Scientist: The target is a putative bacterial 3-methyladenine DNA glycosylase: MARLPRSFFARESVVLAPDLIGTRLVHRLADGTRLSGIIVEVEAYIGSEDRASHAFGGRRTARNEAMYAKAGTSYVYFTYGMHFCMNIVCAEEGVPQAVLLRALEPDTDSLETMRKNRGVESVRLLCAGPGRLCQALGIDRRLNGVDLCTSDELWLERAEAGQRKSERSRRVGIDSAGAWAKRLLRWTERGNVYISKPPDGMRLVSGNRNGSKNRKPA

The starting design is a 91-residue minibinder: DEEVTEEELKEIIMEIFEEDKVDWFSPEEFNLEAFVKTMVEYFAQYNGIEITLEDLRNPDKLAKLVEEIKKKAPDYADFFEKLYKKVKKRR

The predicted pose of the binder on its target:
């Protein structure tokens, strides 16, 4: 499989995000074990204007320094949910745009090790969430600031499936971001069962919430 | 004053996760011992902050921890401030 080049990552987050759907994330462990899965859910963070971004208002801290690196740099941070999240830095160097990885479809060859890492048997529970996928693949802070274009440990590959159809929805867990929480900056592969949260479908919006709510189909 | 129990601490942390809509969170998967172990290992390794379970359960000790987090690892202060407020309110 061909490793994705820097030109693939050196684009605006909203352009990169849908193109990441269907690509394969690979972590090769020190013992040579390969852990991998297909990206099926992502979120775009569009830089210093984005109230949901760690870089909002030009914020630059020890934690988010990687966001300002060149495109194709990993940004792995520890969150207070006591898990890691992985982002792929994009756009031009010095412009803090990134795409958060939210879910993978696990590769069959990785299932045994992923189950061990996660402490669960169900394949559905292995990589369906940003913290879950990092734990499953053994991604932690040591993989922050990695150049995905040259690393021997962490990279992305094209997969046979090529492009997959995706749909947009709101980002998750950013209610405090005001109007930015309503932007459709999350992409999920249509019909894929390994996504962490169904896309927000069209909700029936009534002025009075008349009690005949449609159940969200997905 | 008195420490919250481990069960109370678990409930408080789960309340914070529910309120913040931590999206990968599953109550059935939550294990307080593993959570605390991960926290202790991370902050010792990357921030030079030593945390114990008693630090999280005791409001006076937690208040001191919050100040250390604000100084050495400010990106994580929000969680510990929320934790302190809830632990203090219970005791």
């Amino acid at each position: 499989m061909a490793r994705l080049p820097r030109s693939f990552f050196a684009r605006e987050s909203v352009v990169l995000a849908p193109d990441l759907i269907g690509t394969r994330l690979v972590h090769r462990l020190a013992d040579g074990t390969r852990l991998s899965g297909i990206i099926v859910e992502v979120e775009a963070y569009i830089g210093s204007e984005d109230r949901a971004s760690h870089a909002f208002g030009g914020r630059r801290t020890a934690r988010n320094e990687a966001m300002y690196a060149k495109a194709g740099t990993s940004y792995v941070y520890f969150t207070y949910g006591m898990h890691f999240c992985m982002n792929i830095v994009c756009a031009e160097e010095g412009v803090p745009q990134a795409v958060l990885l939210r879910a993978l479809e696990p590769d069959t060859d990785s299932l045994e090790t992923m189950r061990k890492n996660r402490g669960v048997e169900s394949v559905r529970l292995l990589c369906a969430g940003p913290g879950r996928l990092c734990q499953a693949l053994g991604i932690d802070r040591r993989l922050n600031g990695v150049d995905l274009c040259t690393s021997d440990e962490l990279w992305l590959e094209r997969a046979e499936a090529g492009q997959r159809k995706s749909e947009r929805s709101r980002r998750v867990g950013i209610d405090s971001a005001g109007a930015w929480a309503k932007r459709l900056l999350r992409w999920t592969e249509r019909g894929n069962v390994y996504i962490s949260k169904p896309p927000d479908g069209m909700r029936l919006v009534s002025g009075n919430r008349n009690g005949s709510k449609n159940r969200k189909p997905a | 004053d008195e420490e919250v129990t481990e069960e109370e601490l678990k409930e408080i942390i789960m309340e914070i996760f529910e309120e913040d809509k931590v999206d990968w969170f599953s109550p059935e998967e939550f294990n307080l011992e593993a959570f605390v172990k991960t926290m202790v290992e991370y902050f010792a390794q990357y921030n030079g902050i030593e945390i114990t379970l008693e630090d999280l359960r005791n409001p006076d000790k937690l208040a001191k921890l919050v100040e250390e987090i604000k100084k050495k690892a400010p990106d994580y202060a929000d969680f510990f401030e929320k934790l302190y407020k809830k632990v203090k309110k219970r005791r």

What is the site like?

Colleague: Target Phe78, Tyr80, Gly81, Met82, His83 and Phe84 form a largely hydrophobic patch, bordered by Arg63, Arg102, Arg118, Arg132 and Arg141. The binder covers it with helices 1, 2 and 5 and the loop after helix 1. All structures and outcomes here are computed predictions, with no binding measurements behind them.

Scientist: Each candidate builds on the best design so far, the template. What do F17Y, A34R and N47E do to the start?

Colleague: Together they are predicted to be beneficial, and they enter the template. In helix 1, Tyr17 still rests against target Gly81 and adds hydrogen bonds to the backbone of Tyr80 and Gly81, presumably through its hydroxyl. In helix 2, Arg34 reaches the target's Arg118 backbone, where alanine made no lasting contact, and Glu47 just grazes target Arg141. No single mutation can take the credit.

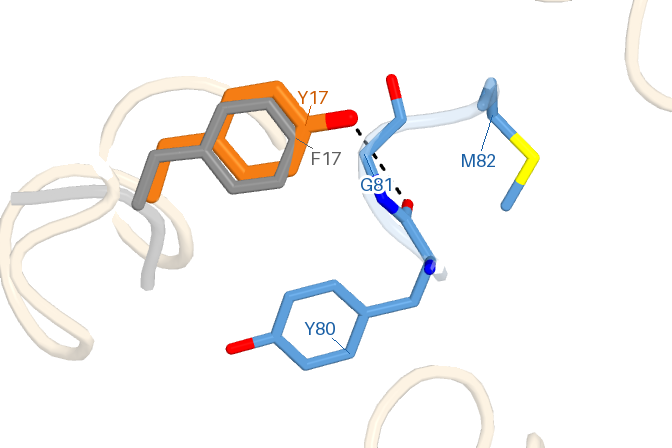
F17Y beside target Tyr80, Gly81 and Met82, with the old side chain gray, the new one orange and target residues blue. Dashes in these pictures mark polar contacts in a single prediction; the text follows the consensus of the predictions, so the two can differ.

Scientist: What about S26N with D75H?

Colleague: The pair is predicted to be strongly deleterious. In the template, loop residue Ser26 brushes target Arg132, and Asp75 in helix 5 lies against target Arg63. The mutated binder cannot be placed reliably, so contacts offer no explanation.

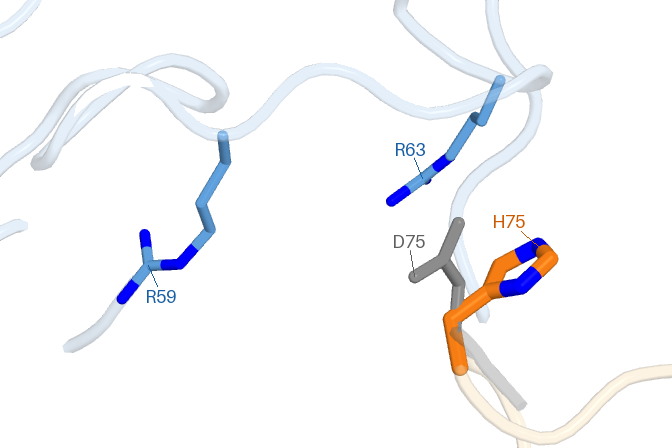
D75H with target Arg59 and Arg63.

Scientist: And R34K, Y42R and K72A?

Colleague: These are predicted to be strongly deleterious. Binder Tyr42, in helix 2, sits against target Phe78 and Phe84. Arginine does too, but brings a positive charge near target Arg141, which probably repels it. Lys34 loses the bond to the target's Arg118 backbone, while position 72 has no steady contact either way. The binder also shifts, and its Tyr46 leaves Arg141.

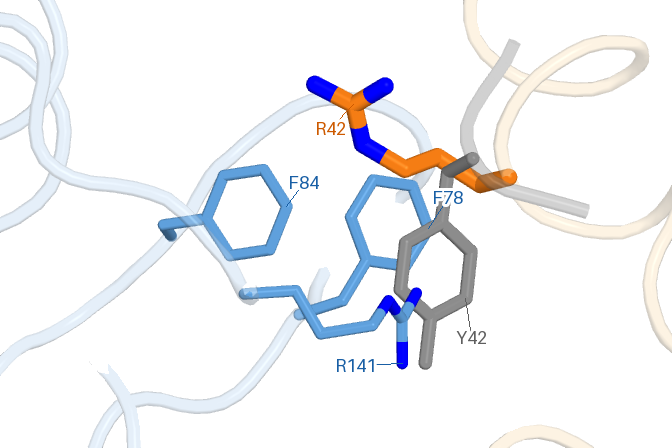
Y42R with target Phe78, Phe84 and Arg141.

Scientist: How does E29H fare alone?

Colleague: It is predicted to be deleterious. Glu29, in the binder's loop, forms salt bridges with target Arg118 and Arg132. Histidine only skims target Val120 and Leu125, so losing the charge pairing is the likely cost.

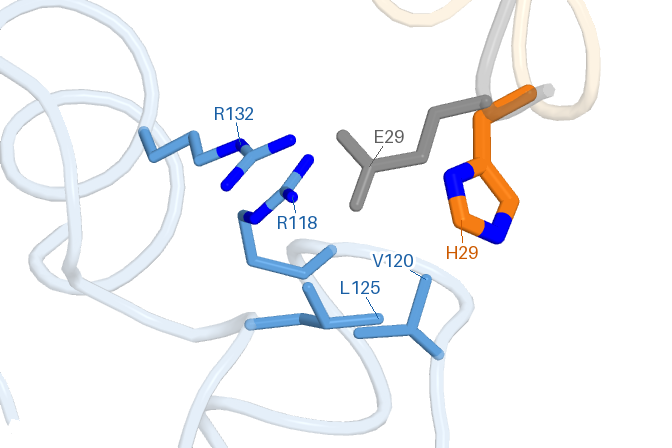
E29H among target Arg118, Val120, Leu125 and Arg132.

Scientist: What happens with R34K and Y42K?

Colleague: The prediction is strongly deleterious, with no dependable placement of the binder. The mutations remove the arginine that bonds to the target's Arg118 backbone and the ring lying on target Phe78 and Phe84. Positive charge at 42 may again be unwelcome, but R34K accompanies both substitutions there, so the effects cannot be separated.

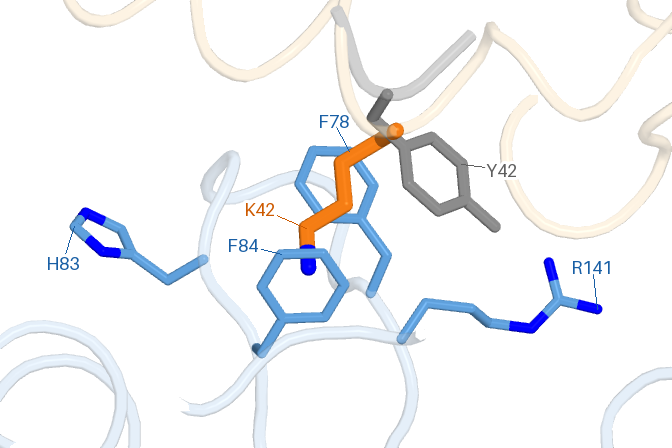
Y42K laid onto the template's pose, with target Phe78, His83, Phe84 and Arg141.

Scientist: And E29Q?

Colleague: That mutation is predicted to be deleterious. Glutamine hydrogen-bonds to target Arg132 but cannot form glutamate's salt bridges. Elsewhere, binder Asp75 gains a hydrogen bond to target Thr61, and binder Tyr76 leaves target Thr79. Since glutamine nearly matches glutamate in shape, charge seems to be what matters at 29.

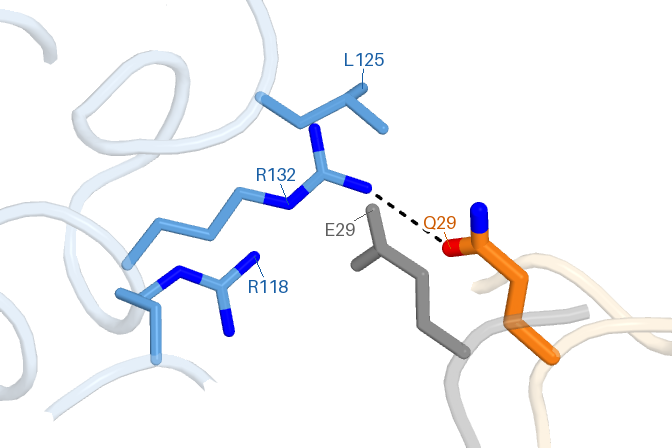
E29Q with target Arg118, Leu125 and Arg132.

Scientist: What does D23S do?

Colleague: It is predicted to be neutral, so the template keeps Asp23. This loop residue trades a salt bridge with target Arg102 for a hydrogen bond and stays against target Val172, while binder Trp24 picks up target Tyr80. A small polar side chain apparently suffices here.

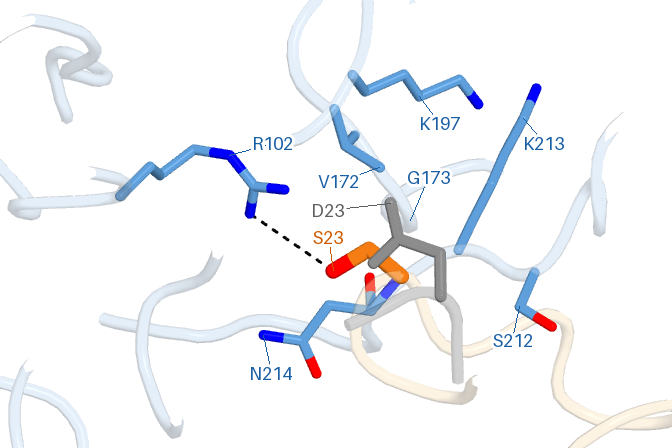
D23S with nearby target residues, including Arg102, Val172 and Lys197.

Scientist: How about E29Y with F79L?

Colleague: This candidate is predicted to be deleterious. Tyr29 leans on target Leu125 instead of pairing with the arginines. In helix 5, Phe79 spans target Tyr80 and Met82, whereas the smaller leucine reaches only Tyr80. Either loss could contribute.

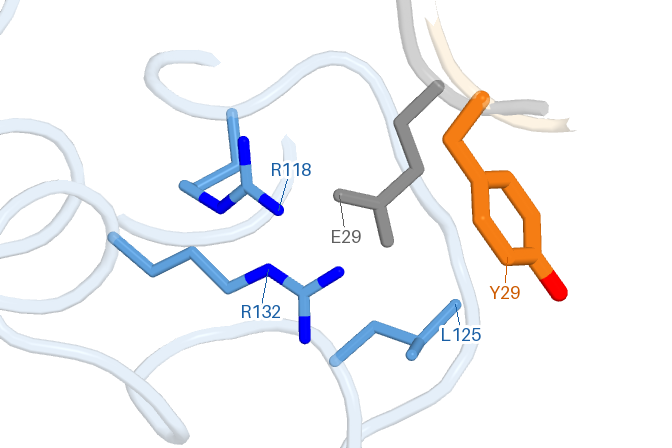
E29Y with target Arg118, Leu125 and Arg132.

Scientist: And M39R with D75Y?

Colleague: A strongly deleterious effect is predicted, and the binder's position becomes uncertain. The template's Met39, in helix 2, touches target Met82, and its Asp75 touches target Arg63. A charge on the hydrophobic patch or a bulky ring beside Arg63 might be responsible, but that is conjecture.

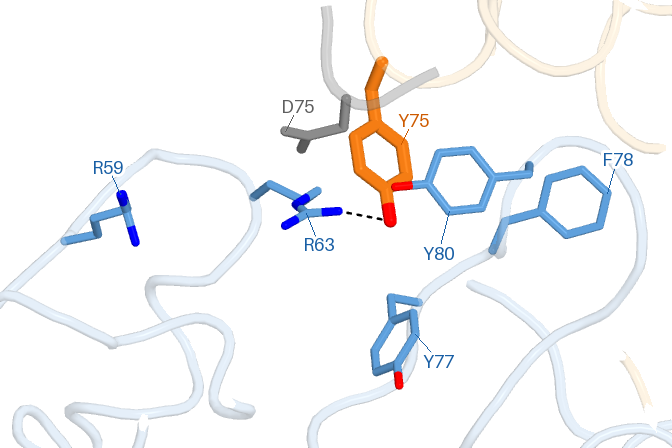
D75Y with target Arg59, Arg63, Tyr77, Phe78 and Tyr80.

Scientist: What comes of Y17F and E29K?

Colleague: They are predicted to be deleterious. Lacking the hydroxyl, Phe17 rests on target Tyr80 without the backbone hydrogen bonds. Lys29 replaces the salt bridges with a like charge near target Arg132, and the binder shifts. Both mutations plausibly cost something, despite new contacts such as binder Lys21 against target Asp175.

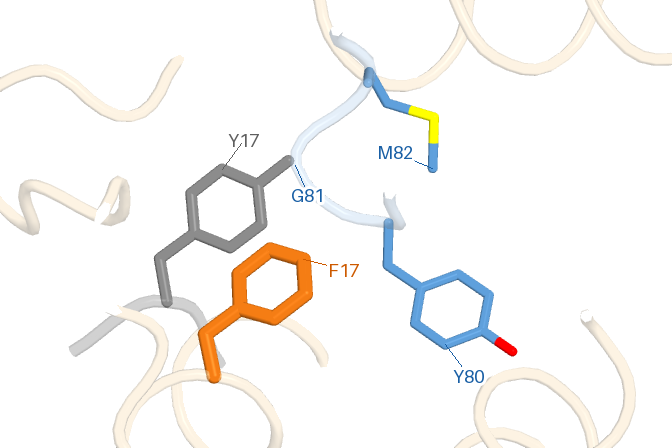
Y17F with target Tyr80, Gly81 and Met82.

Scientist: What about D75N and Y76Q?

Colleague: The pair is predicted to be strongly beneficial and joins the template. In helix 5, Asn75 stays against target Arg63, while Gln76 keeps tyrosine's packing and backbone hydrogen bond with target Phe78 but lets go of Thr79. The binder shifts: its Tyr17 stops packing against target Gly81 and now touches and hydrogen-bonds to His83, and its Asp23 leaves target Arg102 and Val172 for a salt bridge with Lys197. The slimmer residue at 76 may allow a better seating, though neither mutation is tested alone.

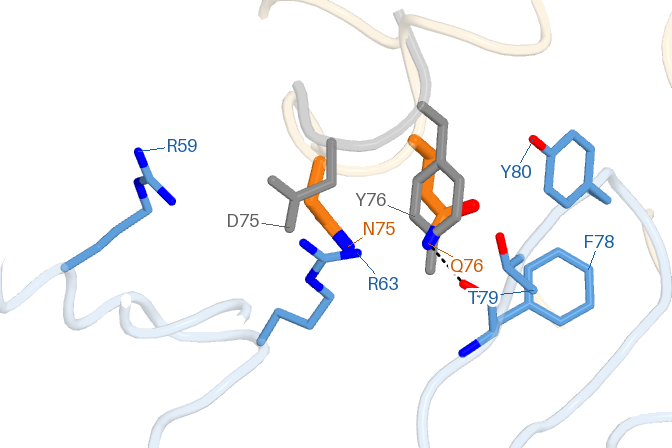
Y76Q and D75N with target Arg59, Arg63, Phe78, Thr79 and Tyr80.

Scientist: And Q76E on that template?

Colleague: The predicted effect is neutral, and Gln76 stays. Glutamate still lies against target Phe78 but loses the hydrogen bond to its backbone. That bond may be dispensable, or the positively charged surroundings may compensate.

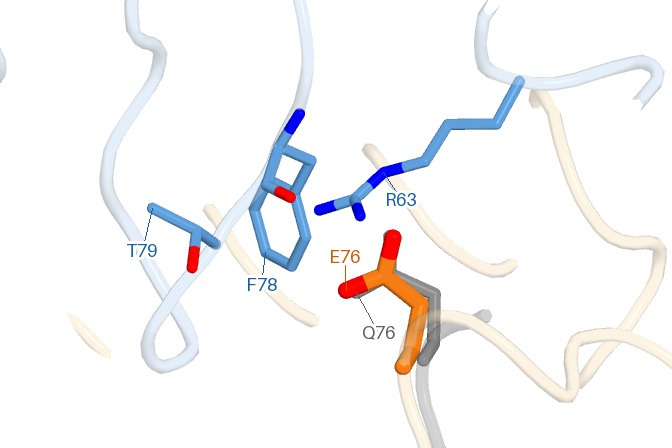
Q76E with target Arg63, Phe78 and Thr79.

Scientist: How do I16Q, E18K and E29Q fare?

Colleague: They are predicted to be strongly deleterious, leaving no trustworthy model of the complex. In the template's helix 1, Ile16 only grazes target Tyr80 and Glu18 has no steady partner on the target. E29Q removes the charge that pairs with target Arg118 and Arg132, already costly on the earlier template, and the helix mutations may add to that.

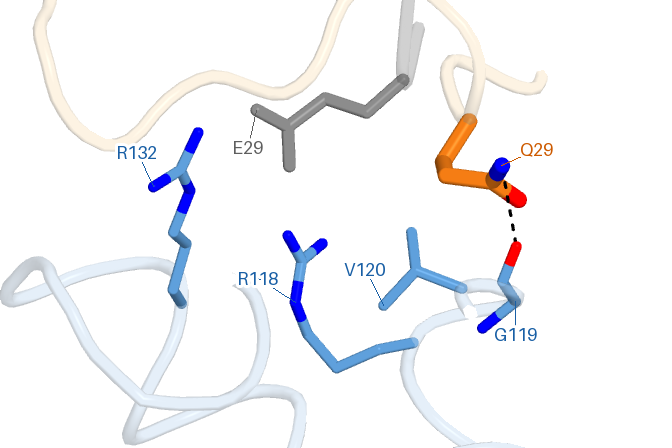
E29Q with target Arg118, Gly119, Val120 and Arg132.

Scientist: What about E29W?

Colleague: On its own it is predicted to be strongly deleterious. Tryptophan settles against target Val120 and Leu125, giving up the salt bridges to Arg118 and Arg132. Hydrophobic contact appears to be a poor substitute for an acid here.

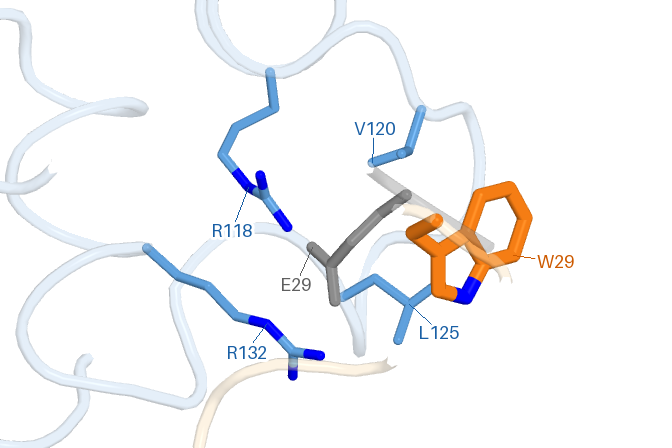
E29W among target Arg118, Val120, Leu125 and Arg132.

Scientist: And F35G?

Colleague: It is predicted to be beneficial, and this candidate becomes the template. Phe35, in helix 2, covers target Gly81 and Met82, while glycine hardly reaches Met82. Binder Ile13 and Met39 now close against that methionine, although binder Asp20 loses its hydrogen bond to target Tyr80, and binder Arg34 loses contact with target Asn117 and Gln135. Glycine usually destabilizes a helix, but removing the ring may let its neighbors fit better.

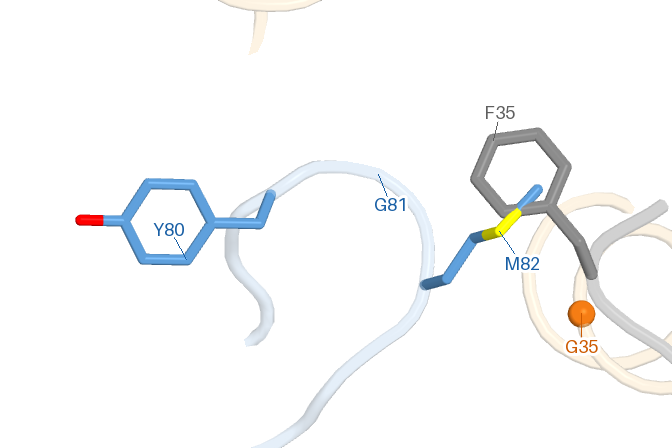
F35G with target Tyr80, Gly81 and Met82.

Scientist: What do M39I, A73E and N75D do?

Colleague: The combination is predicted to be deleterious. Ile39 meets target Gly81 and Met82 as methionine does, loop position 73 still has no steady contact, and Asp75 remains against target Arg63. Binder Arg34 and Thr38 even gain contacts, with target Asn117 and Met82 respectively, so the contacts do not explain this result.

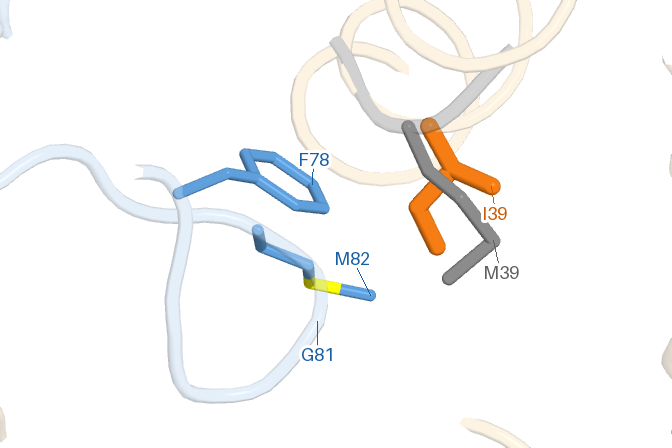
M39I with target Phe78, Gly81 and Met82.

Scientist: And Y46E with N75D?

Colleague: Together they are predicted to be neutral, so the template stands. In helix 2, Glu46 stays against target Arg141 but lacks tyrosine's hydrogen bond to the Arg142 backbone. Asp75 adds a salt bridge with target Arg63 and a hydrogen bond to Thr61, while binder Ile13 leaves target Met82. The gains and losses may cancel.

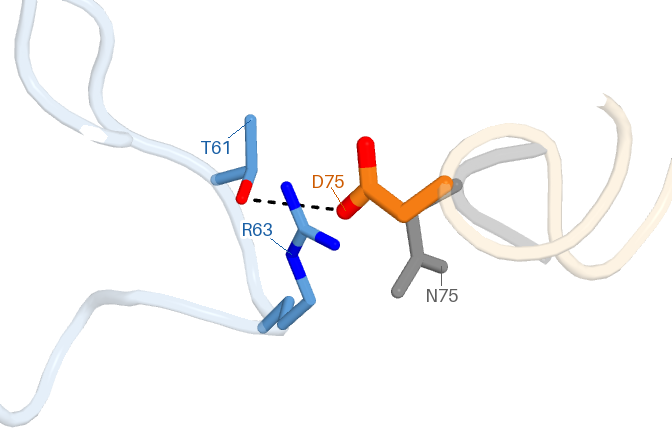
N75D with target Thr61 and Arg63.

Scientist: Which design is best overall?

Colleague: The template carrying F17Y, A34R, F35G, N47E, D75N and Y76Q. It ranks far above the start, with a confidently predicted interface. Its sequence is: DEEVTEEELKEIIMEIYEEDKVDWFSPEEFNLERGVKTMVEYFAQYEGIEITLEDLRNPDKLAKLVEEIKKKAPNQADFFEKLYKKVKKRR

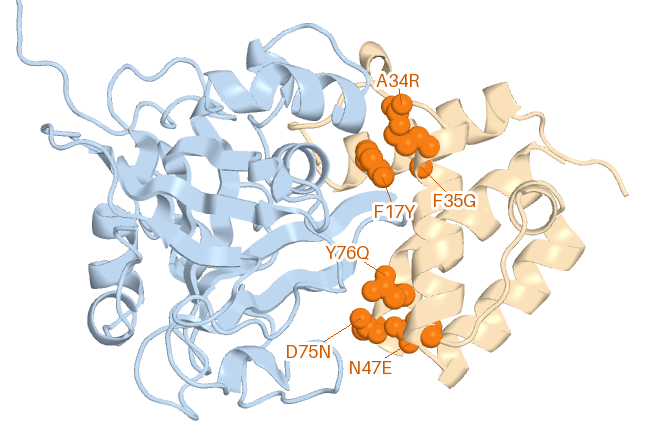
The whole final complex, with the target pale blue, the binder pale orange and side chains that differ from the start as orange spheres.

Scientist: So what does this target want from a binder?

Colleague: The predictions favor a hydrophobic center with polar edges. Binder Trp24 lies against target Tyr80, His83 and the stretch from Gly129 to Gly131. Binder Tyr42 covers target Phe78 and Phe84, and binder Phe79 meets target Tyr80 and Gly81. Around target Met82 sit binder Ile13, Phe30 and Met39, with glycine preferred to phenylalanine at 35.

The clearest preference is for glutamate at binder position 29, facing target Arg118 and Arg132. Tyr17 and Arg34, which hydrogen-bond to the target's backbone, and the amides Asn75 and Gln76 are also favored, though their support comes from combined mutations. There is some latitude for serine at 23, glutamate at 76, and glutamate at 46 alongside aspartate at 75.

Above all, the predictions disfavor replacing Glu29 with a neutral, aromatic or positive side chain. More tentatively, since these never appear alone, they disfavor positive charge at 39 or 42 and rings at 75.